Scientist: The target is a Dermatophilus congolensis protein annotated as polyketide cyclase / dehydrase and lipid transport, possibly just one domain of it. Where is the site?

Colleague: It is a largely helical surface, rich in nonpolar side chains, with adjoining loops and a little strand. Bear in mind that every structure and outcome here is computed, and none is measured.

Scientist: The target sequence is: MPVTTFTETMRGQGFDLCHLRVRLDHPENHDQGFTGTIESGKATGPGFSGPVTGGDVTILAREDNTRVMRYRLDIADPNGPVELHGVKTLRATRRLLPNPLRVWKSTTTITLEATRNGTRISTGTARVHVSDLLPQLCSLHGAVPRFILGFLTRVIR

The starting minibinder, with 65 residues, is: NDDYYEYLKMKIVFPAASKIITKKIEEEIEEEKKKGGSKKNKKKEEKEVELVLELFKYLNKYFLA

Folding the sequences together gives this model.
């Protein structure tokens, strides 16, 4: 089974998700997304700061008329464990080729909610910035052509 | 205006991103040649690479035009 890995950094509104190590298995059909784990990283935000000890991720799974990316991070904070949930949403278009600006903004913007003991401690948005994207691409490893094709075809449809 | 700044970032970033991805693809092709995988799997991977490179050529034209 092909595996793709990369690191990802997202920052904004007091959140700093730094060097998230992502490990993805490839989907079996077009409706499925890439699925995998968050193996390490550092996450800081309003009300928490600590290493990422684990997590789950789904990339570009079909959900109705959208493609969704879902992140769940486990963070070891000194005041108790924090769970961070993130969502990126890309709505389908009727056009053959989607607007590149919409695609960029949708795939680089994440909406975040942090909880501790079932209680929400903060929310906000973060983004993949240019200075973070290029190192992310340089870190890509494993079945790269297949990953890029699978990613782009799901962005389109 | 916020959309305008994002558009400018895209025009600068996309060519660099395309080059990086193309380089990673070429490195994977060279690595697979050294391993000597099965003939059937090798042809399948070459097809996938070809499609990705053609798609990037279209995206570069669309984005930079």
């Amino acid at each position: 089974m092909p595996v793709t890995t990369f690191t990802e950094t997202m920052r904004g509104q007091g959140f700093d998700l730094c060097h998230l190590r992502v490990r993805l298995d490839h989907p079996e059909n077009h409706d499925q997304g890439f699925t995998g784990t968050i193996e390490s990283g550092k996450a800081t935000g309003p009300g928490f700061s600590g290493p990422v000890t684990g997590g789950d991720v789904t990339i570009l799974a079909r959900e109705d008329n959208t493609r969704v990316m879902r992140y769940r991070l486990d963070i070891a904070d000194p005041n108790g464990p924090v769970e961070l949930h993130g969502v990126k949403t890309l709505r389908a278009t009727r056009r053959l080729l989607p607007n590149p600006l919409r695609v960029w903004k949708s795939t680089t913007t994440i909406t975040l909610e942090a909880t501790r003991n079932g209680t929400r401690i903060s929310t906000g948005t973060a983004r993949v910035h240019v200075s973070d994207l290029l190192p992310q691409l340089c870190s890509l490893h494993g079945a790269v052509p297949r990953f890029i094709l699978g990613f782009l075809t799901r962005v389109i449809r | 205006n916020d959309d305008y700044y994002e558009y400018l970032k895209m025009k600068i970033v996309f060519p660099a991103a395309s080059k990086i991805i193309t380089k990673k693809i070429e490195e994977e092709i060279e690595e697979e040649k050294k391993k000597g995988g099965s003939k059937k799997n090798k042809k399948k991977e070459e097809k996938e690479v070809e499609l990705v490179l053609e798609l990037f050529k279209y995206l570069n034209k669309y984005f930079l035009a």

Colleague: Its two helices face target residues between L97 and I156, so any number above 65 belongs to the target. Substitutions are always in the binder, and each mutant is built on and compared with the running best, initially this design.

Scientist: Take E6R/K24R, both in helix 1. E6 hydrogen-bonds to W104 and forms a salt bridge with R127, while K24 hydrogen-bonds to the backbone of C138 and L140. What happens?

Colleague: The mutant underperforms in silico, with no reliable placement on the target. Arginine at 6 may repel R127, though K24R could contribute too.

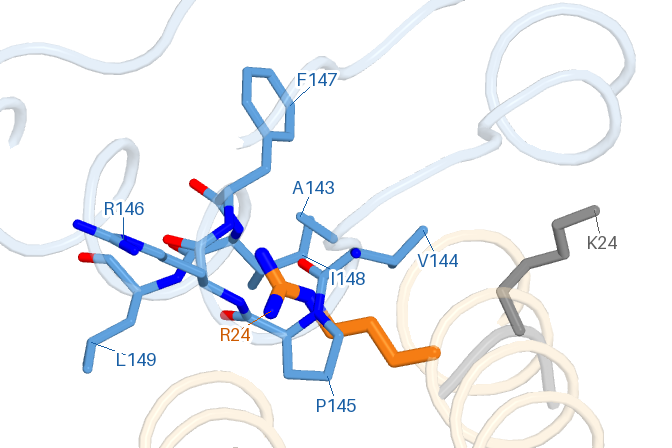
K24R overlaid on the earlier pose near target A143 through L149, with the old side chain gray, the new one orange and target residues blue. In every panel, a dashed line is a polar contact in that particular model; some don't hold up in repeat predictions, and the text doesn't count them.

Scientist: What about I25P/E28M, further along that helix? I25 rests on P145, and E28 hydrogen-bonds to the backbone of A143 and V144.

Colleague: The modelled interaction gets weaker, and the binder's position becomes uncertain. Proline lacks the backbone hydrogen a helix needs, making it the likelier culprit, but the substitutions aren't separated.

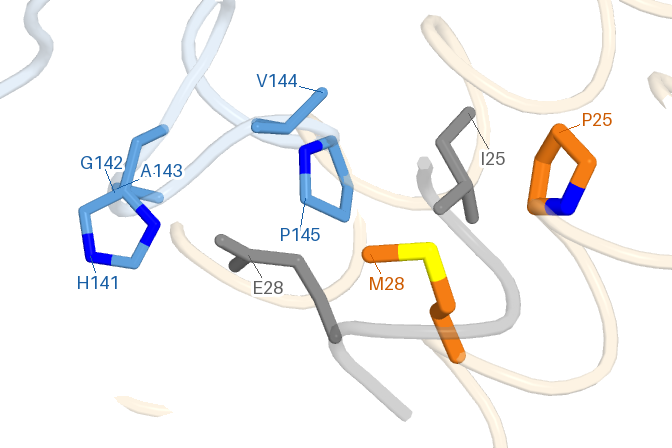
I25P/E28M overlaid on the earlier pose, with target H141 through P145.

Scientist: And I20L/E28D? I20 sits against L134, L137 and C138, and E28 has those same backbone bonds.

Colleague: It underperforms in silico and yields no trustworthy complex. Both changes look conservative, but leucine branches differently and aspartate has less reach, so either might spoil the fit.

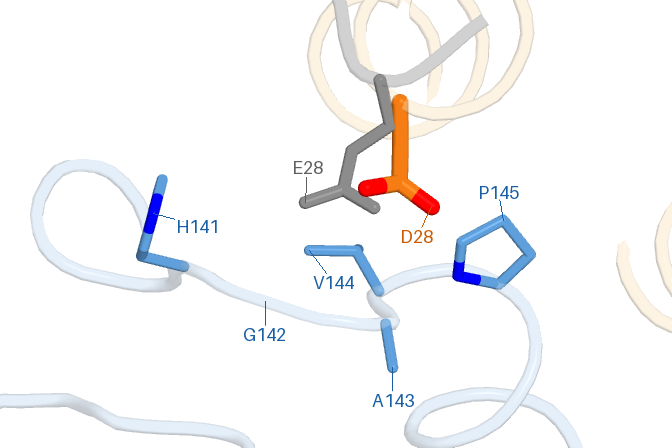
E28D beside target H141 through P145.

Scientist: How does V52D fare? That helix 2 valine touches P145, I148 and L149.

Colleague: The modelled interaction weakens, leaving no dependable binding arrangement. A carboxylate among those nonpolar side chains would probably lose its water without gaining a partner.

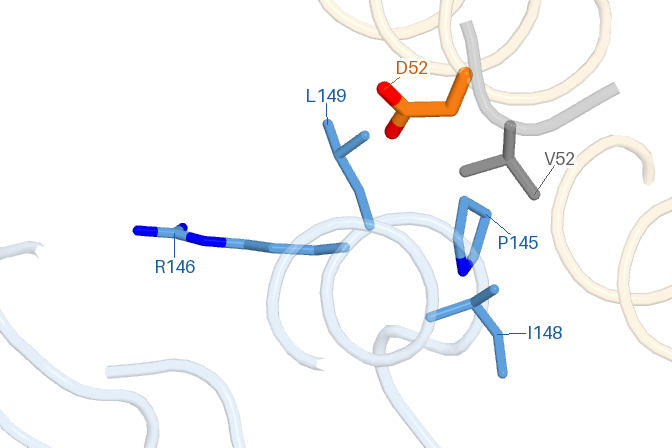
V52D overlaid on the earlier pose, with target P145, R146, I148 and L149.

Scientist: E48, also in helix 2, lies against R146. What does E48Q do?

Colleague: The modelled interaction is essentially unchanged. Glutamine still meets R146, although V52 loses P145. In this design, a neutral side chain of similar shape seems to suffice.

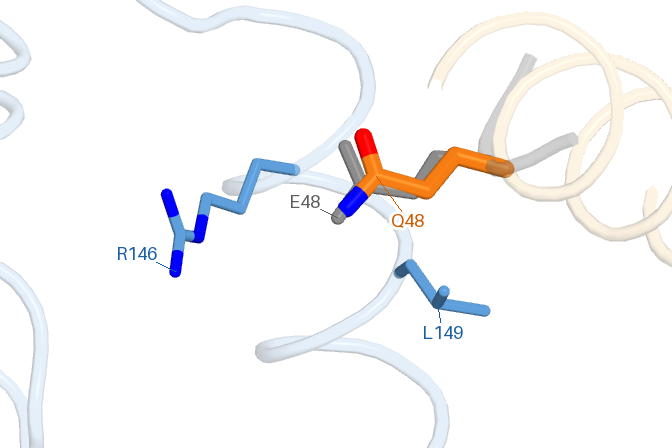
E48Q with target R146 and L149.

Scientist: Consider I20W/Y62M. I20 contacts L134, L137 and C138, and Y62, late in helix 2, leans on P100.

Colleague: This one underperforms in silico, and the prediction can't settle where it sits. Tryptophan may crowd the site, or methionine may miss the ring's fit against proline.

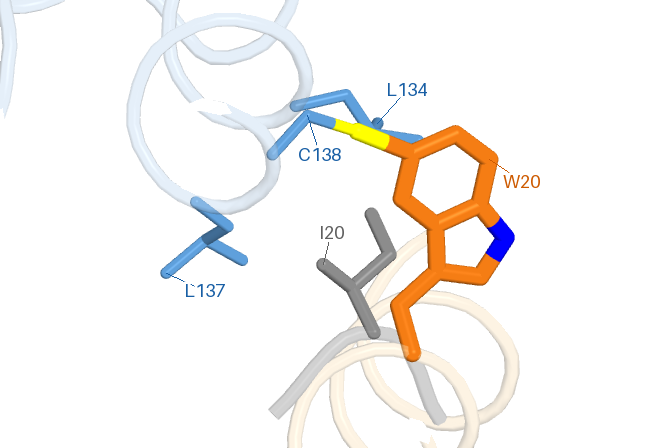
I20W with target L134, L137 and C138.

Scientist: What of A17F/E48Q? A17, in helix 1, only grazes L134 and L137, and E48 contacts R146.

Colleague: It performs about the same in silico. F17 reaches V130, L133, L134 and L137, and Q48 adds L149. However, E6 loses its bonds to W104 and R127, while the binder's D3 gives up L101 and pairs with R127. The gains and losses may cancel, and the starting design stays.

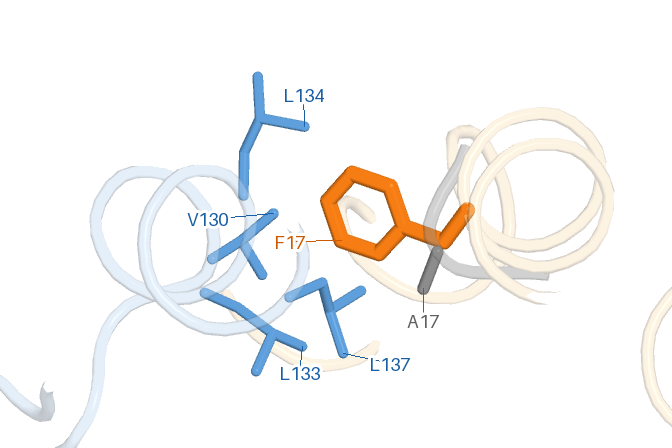
A17F with target V130, L133, L134 and L137.

Scientist: How about E28Y/L55F? E28 bonds to the backbone of A143 and V144, and L55, in helix 2, touches L152.

Colleague: The modelled interaction gets stronger, making this the running best. Y28 trades the hydrogen bonds for contact with A143 and P145, and F55 keeps L152. Elsewhere, E48 reaches L149, and Y58 and L59 meet P100. Broad rings plausibly cover these nonpolar surfaces better, though neither substitution can take the credit alone.

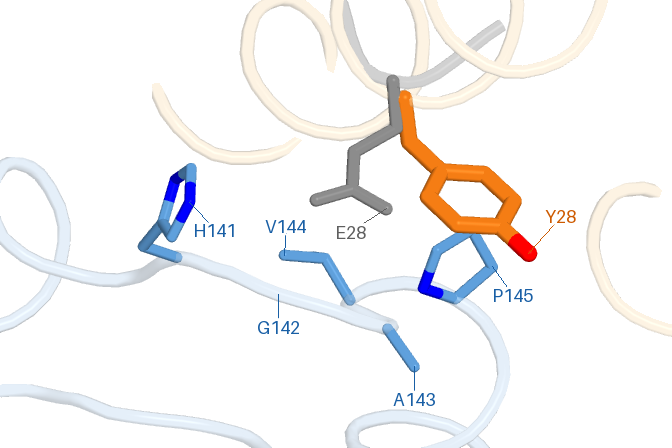
E28Y beside target H141 through P145.

Scientist: With those carried forward, what does I25M do? The isoleucine rests on P145.

Colleague: It outperforms the running best in silico by a wide margin and takes its place. M25 touches both V144 and P145, while K24 gains V144, Y28 gains G142 and E48 gains P145. The longer, flexible, unbranched chain probably lets this whole region settle closer to the target.

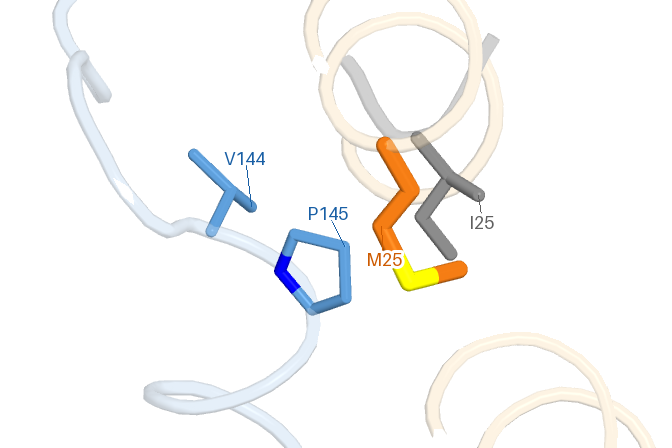
I25M with target V144 and P145.

Scientist: Now I21W/L51Y, one in each helix. I21 contacts L137 and I148, and L51 contacts L149.

Colleague: The modelled interaction gets much weaker, with no credible docking arrangement. These aliphatic contacts may lack room for large rings, though one substitution could account for it all.

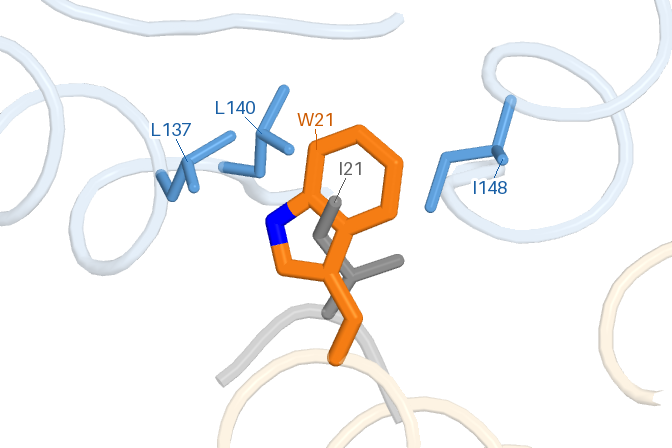
I21W with target L137, L140 and I148.

Scientist: And L59M, where the helix 2 leucine lies against P100?

Colleague: There is no real change in silico, so leucine stays. Methionine only brushes P100, suggesting that this contact contributes little.

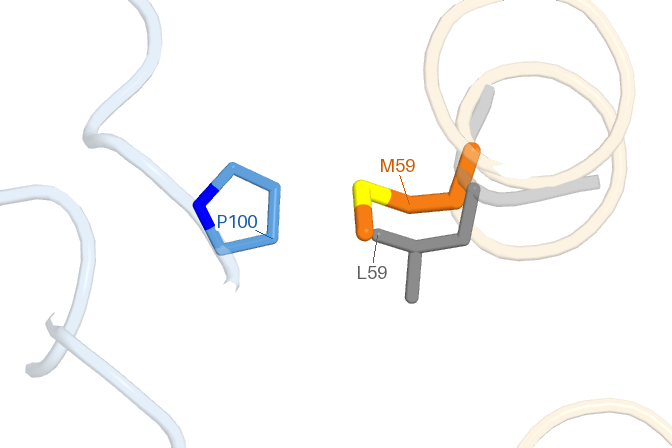
L59M with target P100.

Scientist: What about K44R/E48D in helix 2? K44 is near the like-charged R146. E48 now forms a salt bridge with R146 and touches P145 and L149.

Colleague: It underperforms badly in silico. R44 has no stable partner, and D48 instead meets T153 and pairs with R157. M25 moves onto I148 and L149, while I20 loses L134 and C138 and I21 loses L137. The binder appears to slide along the target, perhaps because aspartate is too short for the old contacts, though K44R may share responsibility.

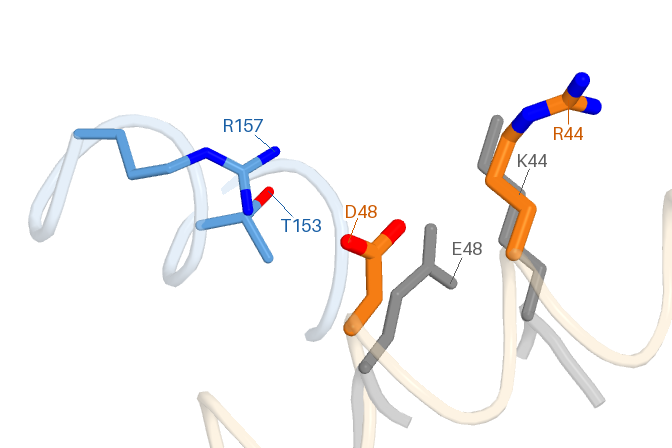
K44R/E48D with target T153 and R157, the old binder overlaid on the new pose.

Scientist: M10, in helix 1, sits against W104. How does M10L compare?

Colleague: The modelled interaction holds level, and methionine is kept. Leucine also touches W104, so either nonpolar chain seems adequate against that ring.

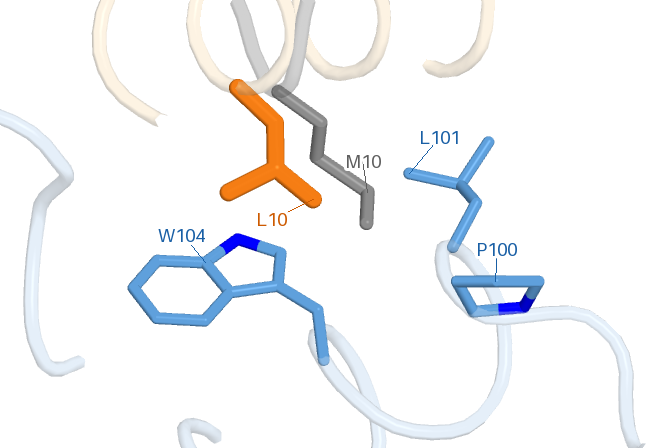
M10L with target P100, L101 and W104.

Scientist: Its neighbour K9 touches V130. What happens with K9S?

Colleague: The modelled interaction gets weaker. Serine still touches V130, E6 leans on W104 and V52 regains P145, but K24 loses V144 and Y28 loses G142 and A143. The local contact doesn't explain this, though the distant losses hint at a shift of the binder.

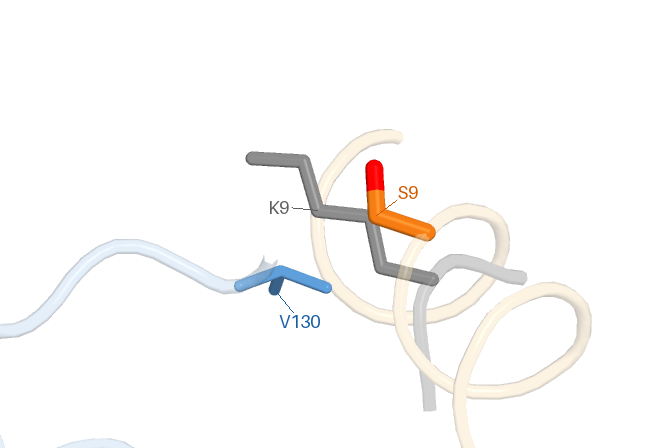
K9S with target V130.

Scientist: And E48M, at the glutamate that contacts P145, R146 and L149?

Colleague: It underperforms in silico. Methionine keeps R146 and L149 but loses P145 and the salt bridge. M10 gains V130, while K24 and Y28 shed the same contacts as with K9S. Since glutamine was tolerated in the starting design, a polar tip may matter more than charge itself.

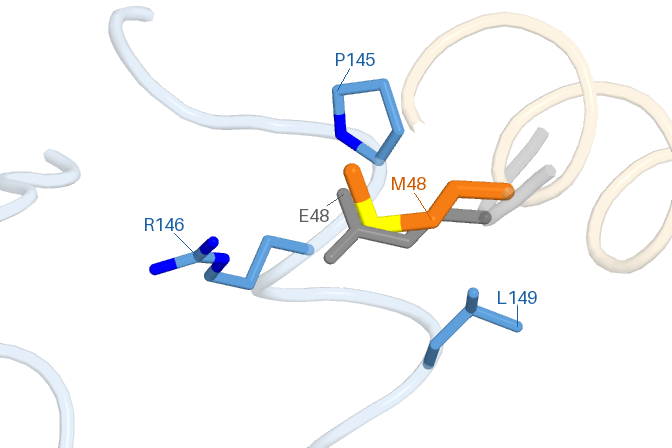
E48M with target P145, R146 and L149.

Scientist: What does D3W/Y28L do? D3, early in helix 1, forms a salt bridge with K105, and Y28 covers G142, A143 and P145.

Colleague: The modelled interaction becomes far weaker. W3 touches K105 without the charge pairing, and L28 retains only P145. V52 gains P145, but I21 loses L137, and K24 and M25 both lose V144. Either end of the helix could be responsible.

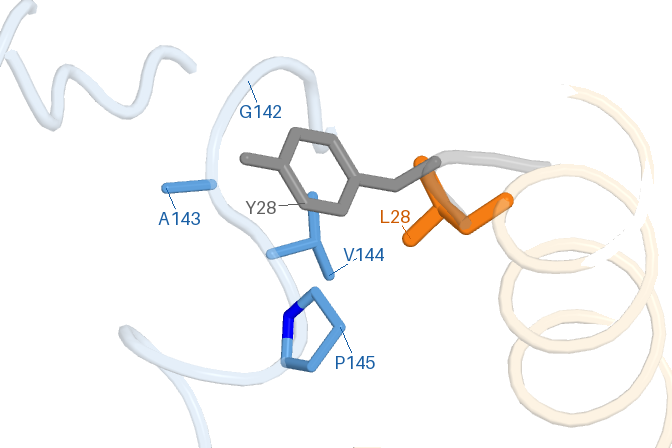
Y28L with target G142 through P145.

Scientist: And M10Q/Y28L, changing that same tyrosine along with the methionine against W104?

Colleague: It underperforms sharply in silico. Q10 leaves W104 and just skims P100 and L101, K9 approaches the like-charged R127, and L28 keeps only P145. I21, K24 and E48 lose contacts too. The recurrence suggests leucine covers too little of the loop, although glutamine's polarity may also hurt.

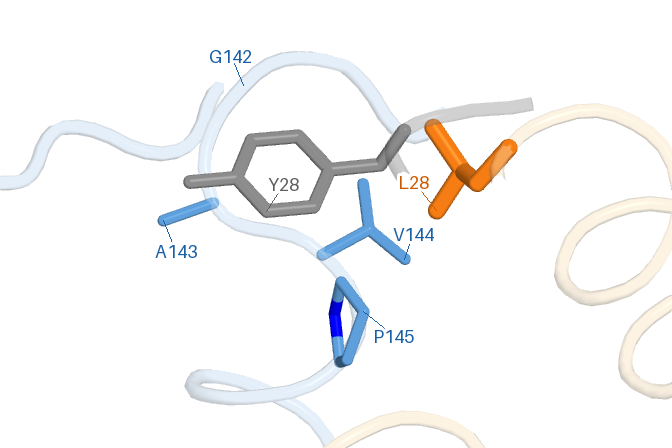
Y28L beside target G142, A143, V144 and P145.

Scientist: How about Y28V/Y62L? Y28 spans G142, A143 and P145, while Y62 hydrogen-bonds to N99 and rests on P100.

Colleague: The modelled interaction weakens. V28 holds only P145, and L62 loses the hydrogen bond and scarcely reaches P100. D3 and V52 gain contacts, but I21, K24 and E48 again lose some. Smaller side chains probably cover less at both sites, though their shares are unknown.

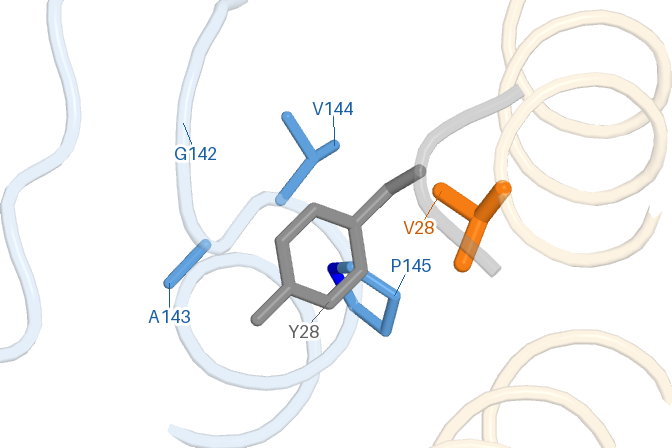
Y28V with target G142 through P145.

Scientist: What happens with K9Y, at the lysine against V130?

Colleague: It underperforms in silico. Tyrosine keeps V130, and the gains and losses elsewhere match those of K9S. With both a small and a large replacement falling short, lysine's flexibility or charge may matter, but the contacts don't show why.

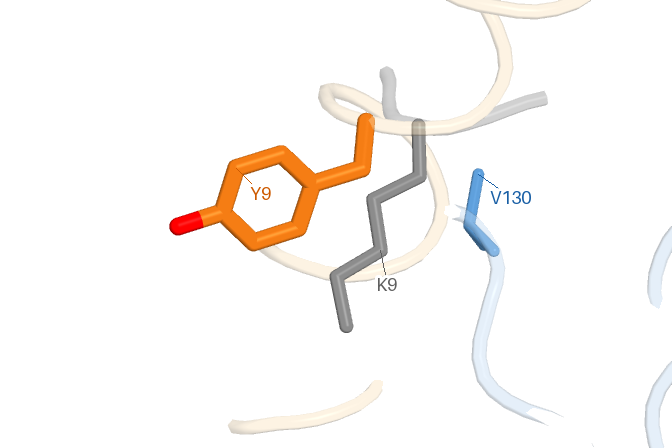
K9Y with target V130.

Scientist: Which design comes out best overall?

Colleague: The one carrying I25M/E28Y/L55F. It far outperforms the start in silico, and its interface is confidently predicted.

Its sequence is: NDDYYEYLKMKIVFPAASKIITKKMEEYIEEEKKKGGSKKNKKKEEKEVELVLEFFKYLNKYFLA

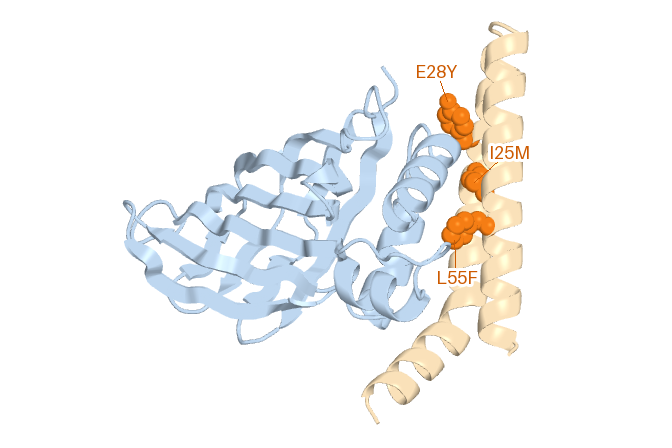
The whole final complex, with the target pale blue, the binder pale orange and side chains that differ from the start as orange spheres.

Scientist: So what does this target want from a binder?

Colleague: The predictions favor a nonpolar core, with binder I20, I21, L51 and V52 against the target surface formed by L134, L137, C138, I148 and L149. Beside it, they favor flexible methionine at 25 against V144 and P145, the clearest single gain. Tyrosine at 28 over G142, A143 and P145 and phenylalanine at 55 against L152 and I156 are favored as a pair. Methionine or leucine at 10 suits W104, and Y62 meets N99 and P100.

Around that core, the preferred design keeps acidic D3 and E6 facing K105 and R127, lysines at 9 and 24, and a long polar side chain at 48 beside R146. The predictions argue against charge at 52, serine or tyrosine at 9, and methionine at 48. More tentatively, since these came in pairs, they discourage proline at 25, large rings at 20, 21 or 51, smaller side chains at 28, aspartate at 48, and positive charge facing R127.